Residue changes in a minibinder against a DUF2442 domain-containing protein

The surface that this minibinder covers belongs to a DUF2442 domain-containing protein from an unclassified member of the Ignavibacteriota. It combines a lysine-bearing strand, a loop with a proline and a tyrosine, and a helical stretch that offers an aromatic ring, amides and charge. The sequence used may be one domain of the full protein.

Target sequence: MTKYPKIIDAKAKSPYVIEVLFDNQITKIYDFEPLLSDANFRILNEFNVFKNFSISAGGYGLEWNEDLDISESELWVNGKERE

Starting binder sequence: MKREELRELVFEVLRELGASEEEIEETWREFEEEIGEVPEEKFDELRPRLLKLLEAGKTANDIVQFLYLVEWYLVDGIDEEEFERYFEKLLARR

Here is the predicted structure of the unmutated complex.
Amino acid sequence: MTKYPKIIDAKAKSPYVIEVLFDNQITKIYDFEPLLSDANFRILNEFNVFKNFSISAGGYGLEWNEDLDISESELWVNGKERE
Amino acid sequence: MKREELRELVFEVLRELGASEEEIEETWREFEEEIGEVPEEKFDELRPRLLKLLEAGKTANDIVQFLYLVEWYLVDGIDEEEFERYFEKLLARR
């Protein structure tokens, strides 16, 4: 089973980017724009919704509501490291 | 430009785009808290960029996003090249 770094901090940036700090001290940038065309993620086009997420217990993901979250593995695998 | 001049500009723009006074005040408060103390010279270029967004038909939602982008730049989270790239993306999106 592949083990991914866990989320310790995250903050919304613009236009629809989240900057994620992982427990291995690496920061990644994840662009949500491709997901915003998906009906499940369309509510995130409201920036006030997009920016107001929480980090799941143990750093396993970000949650906007009971029906909408994203895993730490997706953010790690498909995020871009900032240098 | 002075910080109060930027505040007045942001309020004027967001009002024109139909944001409520409560939304505008909260947006500015969050922005001001996050940027802290910065040289006022860093605000000089923001007026022409805001005008560009208005000319492009951007919404209040887009202006809030612009302020988050400016914040990211002012706290050295991105450099000027990255800022320009994200600004052009915001300007071009429909």

On the target, the strand runs from Ala10 to Ser14 and includes Lys11 and Lys13. The loop continues through Pro15 and Tyr16, and the helical part contributes Glu33, Asn45, Phe47, Asn48 and Lys51. All mutations below are in the binder, and each candidate is compared with the reference, the best design so far. Every change in binding described here is a prediction, not a measurement, and the structures are computed too.

1. When introduced into this binder, glutamine 65 to glutamate with tryptophan 72 to alanine is predicted to impair binding to the target. Both sites are in helix 4. In the reference, the backbone of Gln65 hydrogen-bonds the target's Ser14, while its side chain hydrogen-bonds Tyr16 and lies against Tyr16 and Phe47. Trp72 covers the target's Lys13 and Ile29. The model cannot place the altered binder reliably, so no new contacts can be read. Alanine offers far less surface than tryptophan, which may contribute. The reference stays.

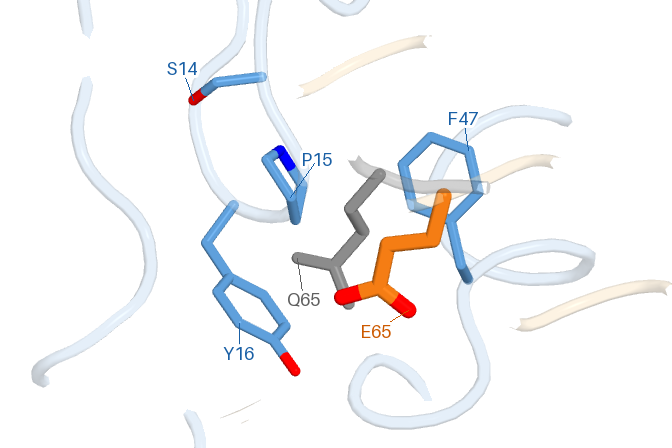
Close-up of glutamine 65 to glutamate in candidate 1, with the old side chain in gray, the new one in orange and the target's Ser14, Pro15, Tyr16 and Phe47 in blue. In every panel, a dashed line is a polar contact in that particular model; some don't hold up in repeat predictions, and the text doesn't count them.

2. Our model suggests that glutamine 65 to glutamate with lysine 89 to glutamate hinders recognition of the target. Gln65 has the contacts just described; Lys89, in helix 5, forms salt bridges with the target's Asp31 and Glu33. Again the altered binder has no reliable placement. Glutamate at 89 would set negative charge against negative charge, a likely penalty, though the two mutations are not separated. The reference is unchanged.

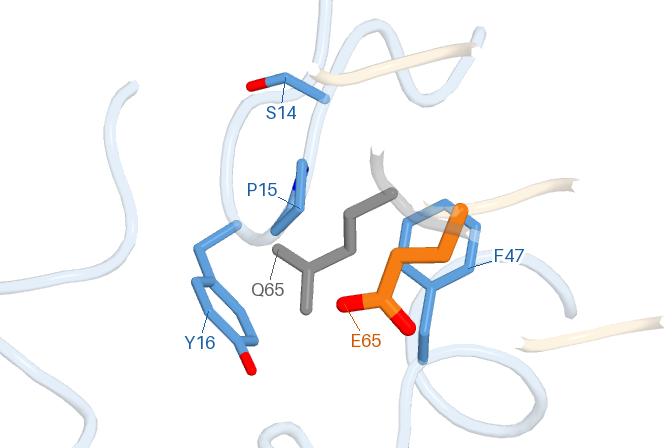
Close-up of glutamine 65 to glutamate in candidate 2, with the target's Ser14, Pro15, Tyr16 and Phe47.

3. What glutamine 65 to methionine with leucine 90 to isoleucine does, basically, is boost predicted binding. Met65 keeps the backbone hydrogen bond to the target's Ser14 and gives up the side-chain one to Tyr16, but now lies against Pro15 as well as Tyr16 and Phe47. In helix 5, Ile90 rests on Pro15, which Leu90 only grazed. Elsewhere, Glu71 loses its salt bridge with Lys11, and Trp72 its contact with Ile29. Methionine's nonpolar side chain probably suits this largely greasy patch. Both mutations enter the reference.

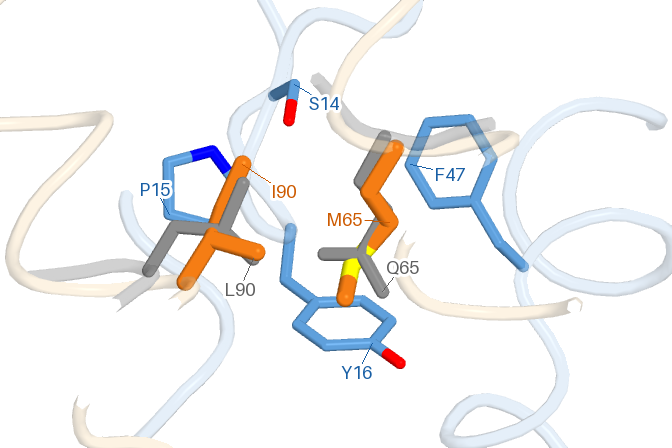
Close-up of glutamine 65 to methionine and leucine 90 to isoleucine, with the target's Ser14, Pro15, Tyr16 and Phe47.

4. With glutamate 26 to lysine and phenylalanine 66 to leucine, the overall complex seems more tightly bound in the model. Glu26, in helix 2, has no steady target contact; Lys26 sits near the target's Lys51, a like charge. Residue 66, in helix 4, stays at the margin of Ser14 either way. The binder's Gly77 gains a backbone hydrogen bond to the target's Arg82, while Val64 loses Phe47 and two salt bridges disappear, Asp76 to Lys13 and Glu82 to Arg82. These contacts do not explain the gain. Both mutations are carried forward.

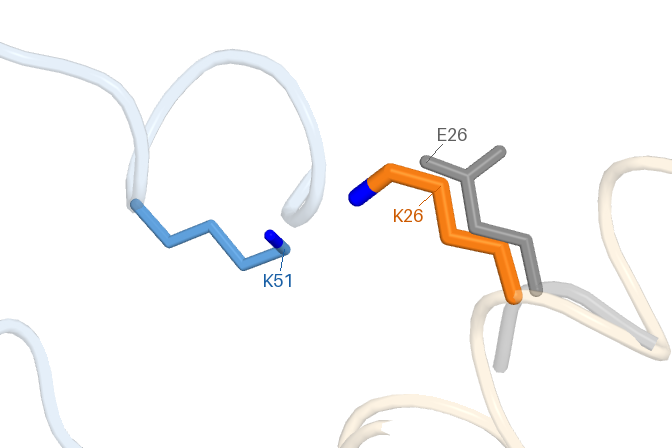
Close-up of glutamate 26 to lysine, with the target's Lys51.

5. Introducing tyrosine 68 to aspartate, tryptophan 72 to leucine, arginine 93 to lysine and arginine 94 to lysine into the binder lowers its predicted affinity for the target by a large margin. In helix 4, Tyr68 lies against the target's Phe47 and Lys51, and Trp72 against Lys13. In the C-terminal loop, Arg93 contacts Tyr16, pairs with Glu33 and hydrogen-bonds Asn45; Arg94 touches nothing steadily. The new contacts cannot be read with confidence. Removing two aromatic side chains from the interface is a plausible cause, but the four changes are not separated. The reference stays.

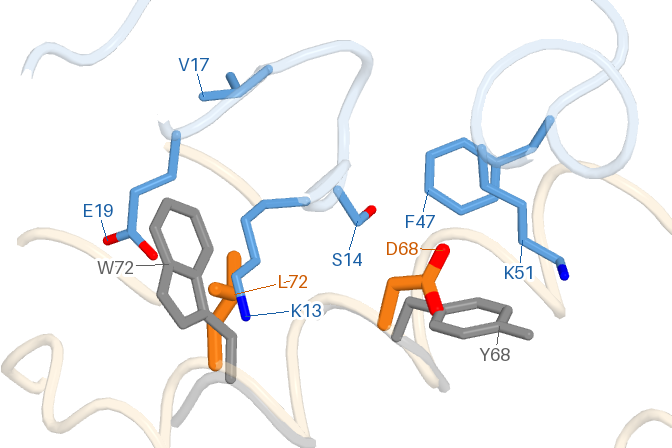
Close-up of tryptophan 72 to leucine and tyrosine 68 to aspartate, the variant laid onto the earlier design's pose, with the target's Lys13, Ser14, Val17, Glu19, Phe47 and Lys51.

6. Our calculations indicate that glutamate 30 to aspartate with lysine 89 to alanine disfavors complex formation with the target. Asp30, in helix 2, keeps the salt bridge that Glu30 makes with the target's Lys51. Lys89 lies against Pro15 and pairs with Asp31; Ala89 only skims Pro15. Val64 regains Phe47, and Glu71 pairs with Lys11 and Lys13, but Gly77 loses Arg82. The missing positive charge opposite Asp31 is the likelier cost. Neither mutation is kept.

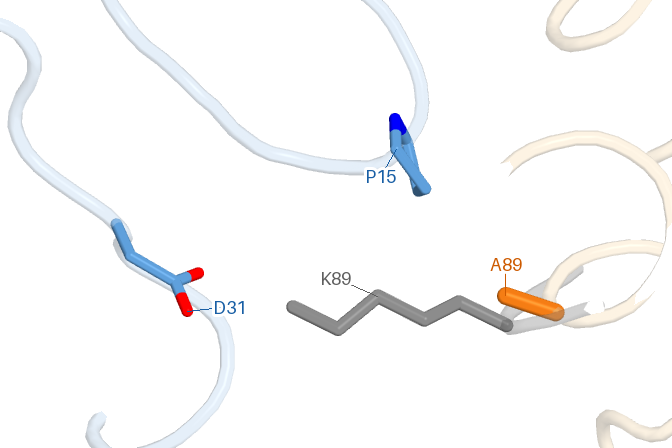
Close-up of lysine 89 to alanine, with the target's Pro15 and Asp31.

7. When introduced into this binder, tyrosine 68 to phenylalanine, glycine 77 to glutamate and arginine 93 to leucine are predicted to impair binding to the target severely. Phe68 retains the contacts with the target's Phe47 and Lys51. Glu77, in a loop, loses the backbone hydrogen bond to Arg82 and comes only marginally near Lys11 and Lys13. Leu93 touches Pro15, Tyr16 and Glu33, but the salt bridge to Glu33 and hydrogen bond to Asn45 are gone. An uncharged leucine cannot replace that pairing, which may weigh heavily here. The reference is unchanged.

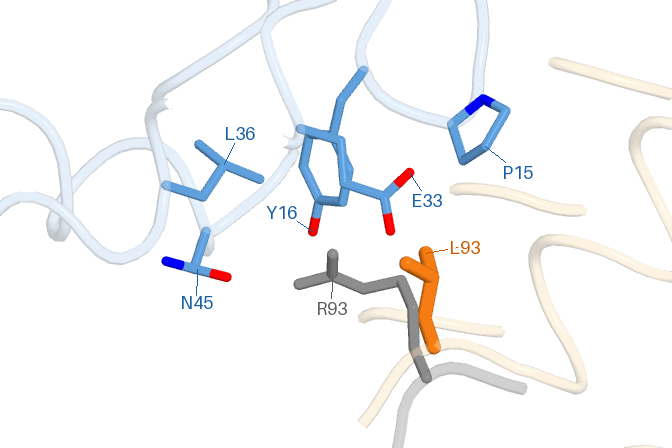
Close-up of arginine 93 to leucine, with the target's Pro15, Tyr16, Glu33, Leu36 and Asn45.

8. Our model suggests that leucine 69 to aspartate, glycine 77 to glutamate, tyrosine 86 to glutamine and arginine 93 to histidine, taken together, do not appreciably affect recognition of the target. In helix 4, Asp69 swaps Leu69's packing against the target's Ser14 for a hydrogen bond. In helix 5, Gln86 hydrogen-bonds Ser14, where Tyr86 covered Pro15 and Val17. His93 hydrogen-bonds Glu33 and touches Pro15 and Tyr16, and Glu77 makes no steady contact. The pose shifts: Tyr68 reaches Ala12 and Glu82 pairs with Lys13, but Met65 loses its backbone bond to Ser14 and Trp72 loses Lys13. New polar contacts may offset lost packing. The reference stays as it was.

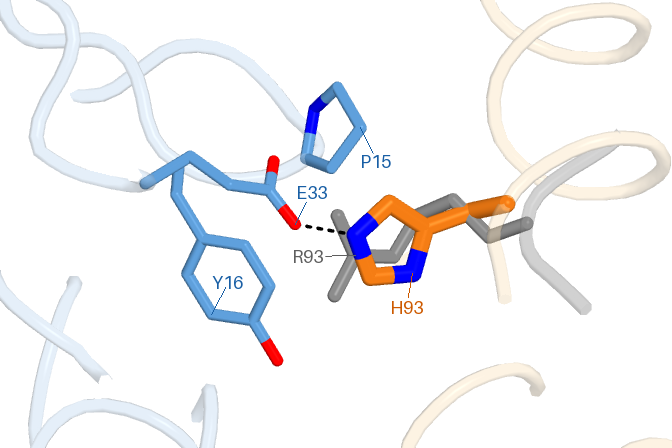
Close-up of arginine 93 to histidine, the old binder laid onto the new pose, with the target's Pro15, Tyr16 and Glu33.

9. What tyrosine 68 to glutamate with leucine 69 to arginine does, basically, is reduce predicted binding by a large margin. These helix 4 neighbors cover the target's Phe47 and Lys51 (Tyr68) and Ser14 (Leu69) in the reference; the altered binder has no trustworthy placement. Glutamate has no aromatic ring to set against Phe47, a probable loss even with Lys51 nearby. Neither mutation is kept.

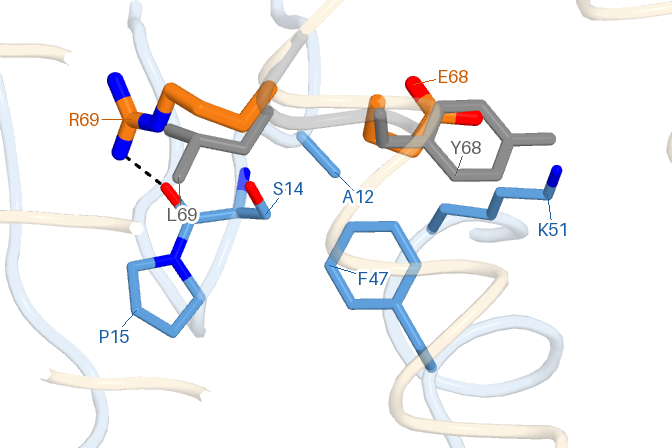
Close-up of tyrosine 68 to glutamate and leucine 69 to arginine, with the target's Ala12, Ser14, Pro15, Phe47 and Lys51.

10. With asparagine 61 to leucine, tyrosine 68 to aspartate, tyrosine 86 to valine and arginine 93 to leucine, the overall complex seems far more loosely bound in the model. Asn61, in helix 4, uses its side chain to hydrogen-bond the target's Tyr16 and the backbone of Asn45 and Phe47, and it also touches Glu46. Tyr68, Tyr86 and Arg93 hold the contacts described above. No reliable new pose emerges. Leucine cannot form Asn61's side-chain hydrogen bonds, one likely cost among several. The reference stays.

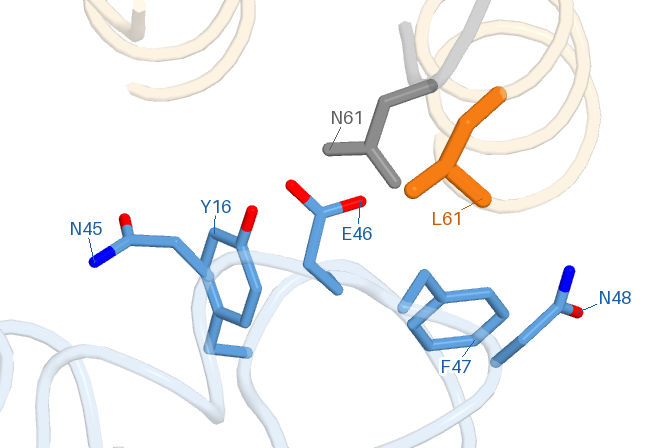
Close-up of asparagine 61 to leucine, with the target's Tyr16, Asn45, Glu46, Phe47 and Asn48.

11. Introducing lysine 26 to glutamate, glutamate 34 to arginine, methionine 65 to alanine and isoleucine 78 to methionine into the binder lowers its predicted affinity for the target. Glu26 leaves the neighborhood of the target's Lys51 without a new partner, and residues 34 (helix 2) and 78 (loop) lack steady contacts before and after. Ala65 keeps the backbone bond to Ser14 and touches Phe47, but loses Pro15 and Tyr16. Asn61 also loses its bonds to Tyr16 and the Phe47 backbone, despite small packing gains by Val64, Tyr68 and Trp72. Alanine is probably too short to fill methionine's place. None of the four is kept.

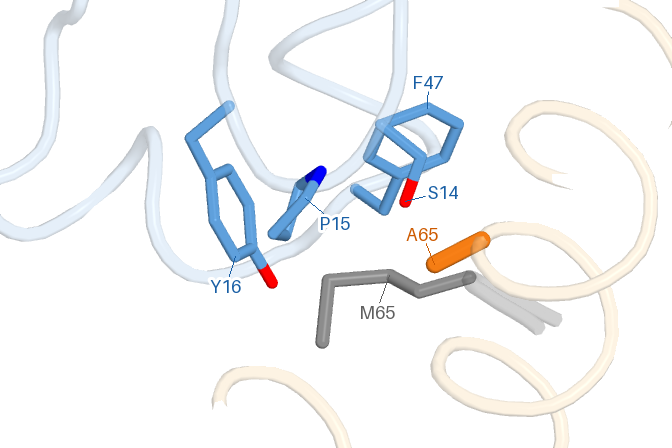
Close-up of methionine 65 to alanine, with the target's Ser14, Pro15, Tyr16 and Phe47.

12. Our calculations indicate that leucine 66 to alanine, leucine 69 to phenylalanine, isoleucine 90 to valine and arginine 94 to tyrosine disfavor complex formation with the target. Ala66 loses a marginal contact with the target's Ser14, and Phe69 only grazes that residue, which Leu69 covered. Val90 still rests on Pro15, and residue 94 touches nothing steadily in either version. Lys26 also moves away from Lys51. These small differences do not clearly explain the result. The reference is unchanged.

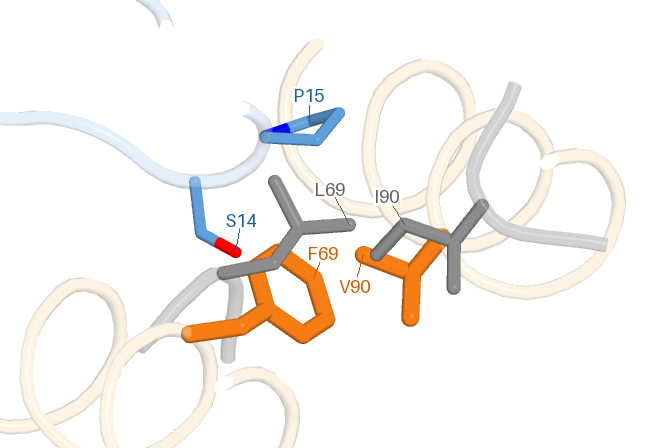
Close-up of isoleucine 90 to valine and leucine 69 to phenylalanine, with the target's Ser14 and Pro15.

13. When introduced into this binder, lysine 26 to tyrosine with tyrosine 68 to tryptophan is predicted to impair binding to the target. Yet Tyr26 lies against the target's Asn48 and hydrogen-bonds Asn52, and Trp68 adds Ala12 to Phe47 and Lys51. Val64 regains Phe47, while Gly77 loses Arg82 and Lys89 loses Pro15. The contacts look richer overall, so they do not account for the decline. Both mutations are dropped.

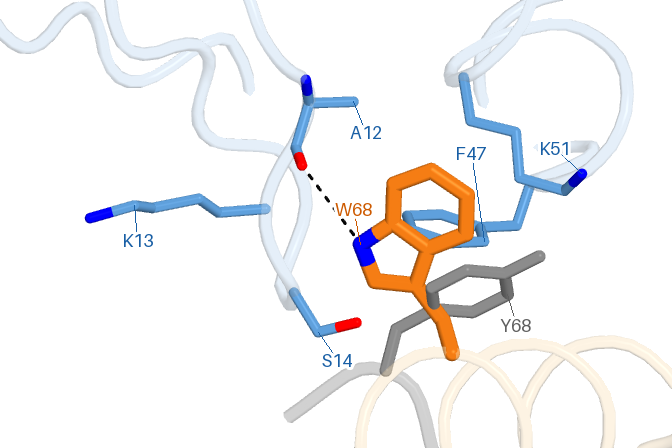
Close-up of tyrosine 68 to tryptophan, with the target's Ala12, Lys13, Ser14, Phe47 and Lys51.

14. Our model suggests that glutamate 30 to aspartate, leucine 69 to alanine and alanine 92 to glutamate enhance recognition of the target. Asp30 keeps the salt bridge to the target's Lys51, Ala69 gives up Ser14, and residue 92, in helix 5, has no steady contact in either form. The pose shifts: Lys26 and Thr27 now engage Asn48, and Asn61 lies against Phe47, though Met65 loses its backbone bond to Ser14. The closer fit of helix 2 around Asn48 may help, but no single mutation can be credited. All three enter the reference.

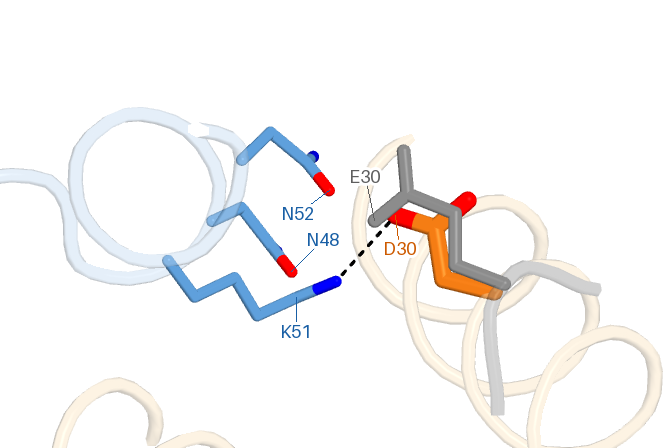
Close-up of glutamate 30 to aspartate, the old binder laid onto the new pose, with the target's Asn48, Lys51 and Asn52.

15. What lysine 26 to glutamine with isoleucine 90 to histidine does, basically, is reduce predicted binding, and by a large margin. Lys26 lies against the target's Asn48; Gln26 makes only marginal contact with Asn48 and Asn52. Residue 90 grazes Pro15 in both versions. Asn61 loses Phe47, Val64 loses Lys51 and Trp72 trades Lys11 for Lys13, while Tyr68 hydrogen-bonds the Ala12 backbone and Arg93 touches Glu33. These mixed changes do not explain so large a drop. The reference stays.

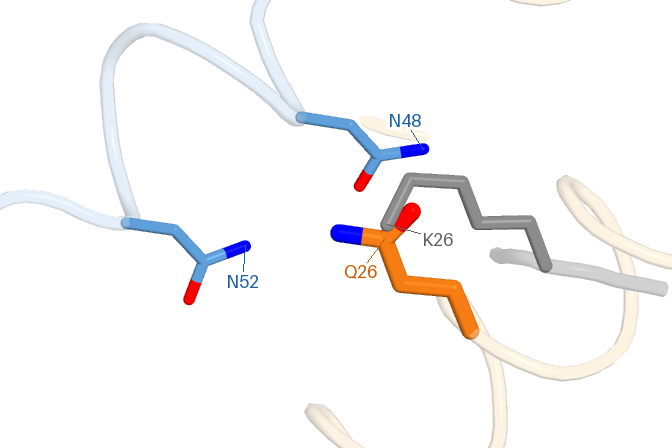
Close-up of lysine 26 to glutamine, with the target's Asn48 and Asn52.

16. With glutamate 23 to aspartate, leucine 51 to glutamate, tyrosine 73 to arginine and aspartate 76 to arginine, the overall complex seems more tightly bound in the model. Residue 23, in helix 2, stays at the fringe of the target's Asn48. Residues 51 (helix 3), 73 and 76 (both helix 4) have no steady target contact before or after. The only other listed change is that Lys89 loses Pro15. Direct contacts therefore do not explain the gain. All four mutations are carried forward.

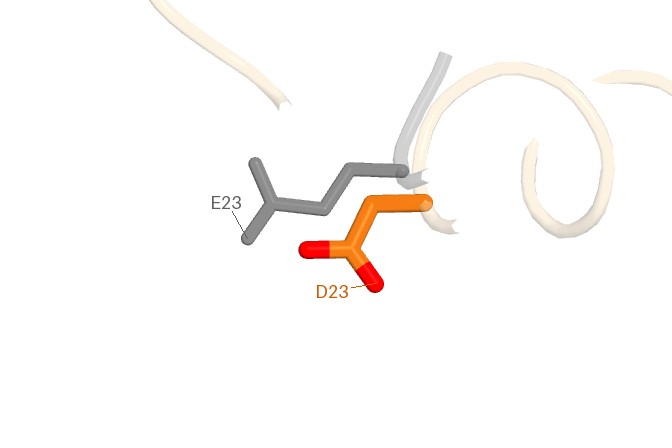
Close-up of glutamate 23 to aspartate, with no target residue close enough to be drawn.

Candidate 16 is the best design overall, and its predicted binding is far better than that of the starting design.

Final binder sequence: MKREELRELVFEVLRELGASEEDIEKTWRDFEEEIGEVPEEKFDELRPRLEKLLEAGKTANDIVMLLYAVEWRLVRGIDEEEFERYFEKILERR

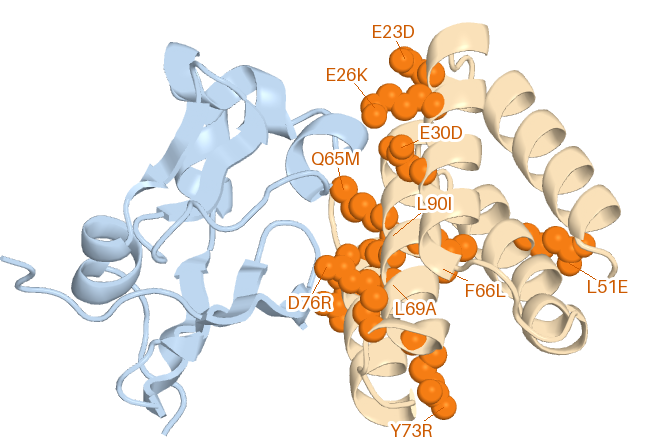
The whole final complex, with the target in pale blue, the binder in pale orange and the side chains that differ from the start as orange spheres.

What this target wants from a binder, as far as the predictions go, is a helix 4 that combines nonpolar surface with well-placed polarity. At 65, they favor methionine, which covers Pro15, Tyr16 and Phe47; glutamate and alanine appear only in weaker candidates. At 68, they favor tyrosine against Phe47 and Lys51, and acidic replacements look especially risky. Asparagine 61 supplies hydrogen bonds to Tyr16 and nearby backbone, and tryptophan 72 covers the lysine-bearing strand; the replacements tried at both sites accompany losses.

Around this core, an acid at 30 pairs with Lys51, and either glutamate or aspartate can do so. Lysine 89 is favored over alanine or glutamate near the target's acidic residues. Arginine 93 pairs with Glu33; leucine and lysine appear only in much weaker candidates, while histidine is tolerated in one combination. Tyrosine 86 covers the strand and Pro15, though glutamine is tolerated in that same combination.

The predictions advise against placing acids beside Asp31 or Glu33, or trimming the side chains that cover Phe47 and Pro15. Most mutations were tested together, so these preferences are provisional, and some gains come from positions with no direct target contact.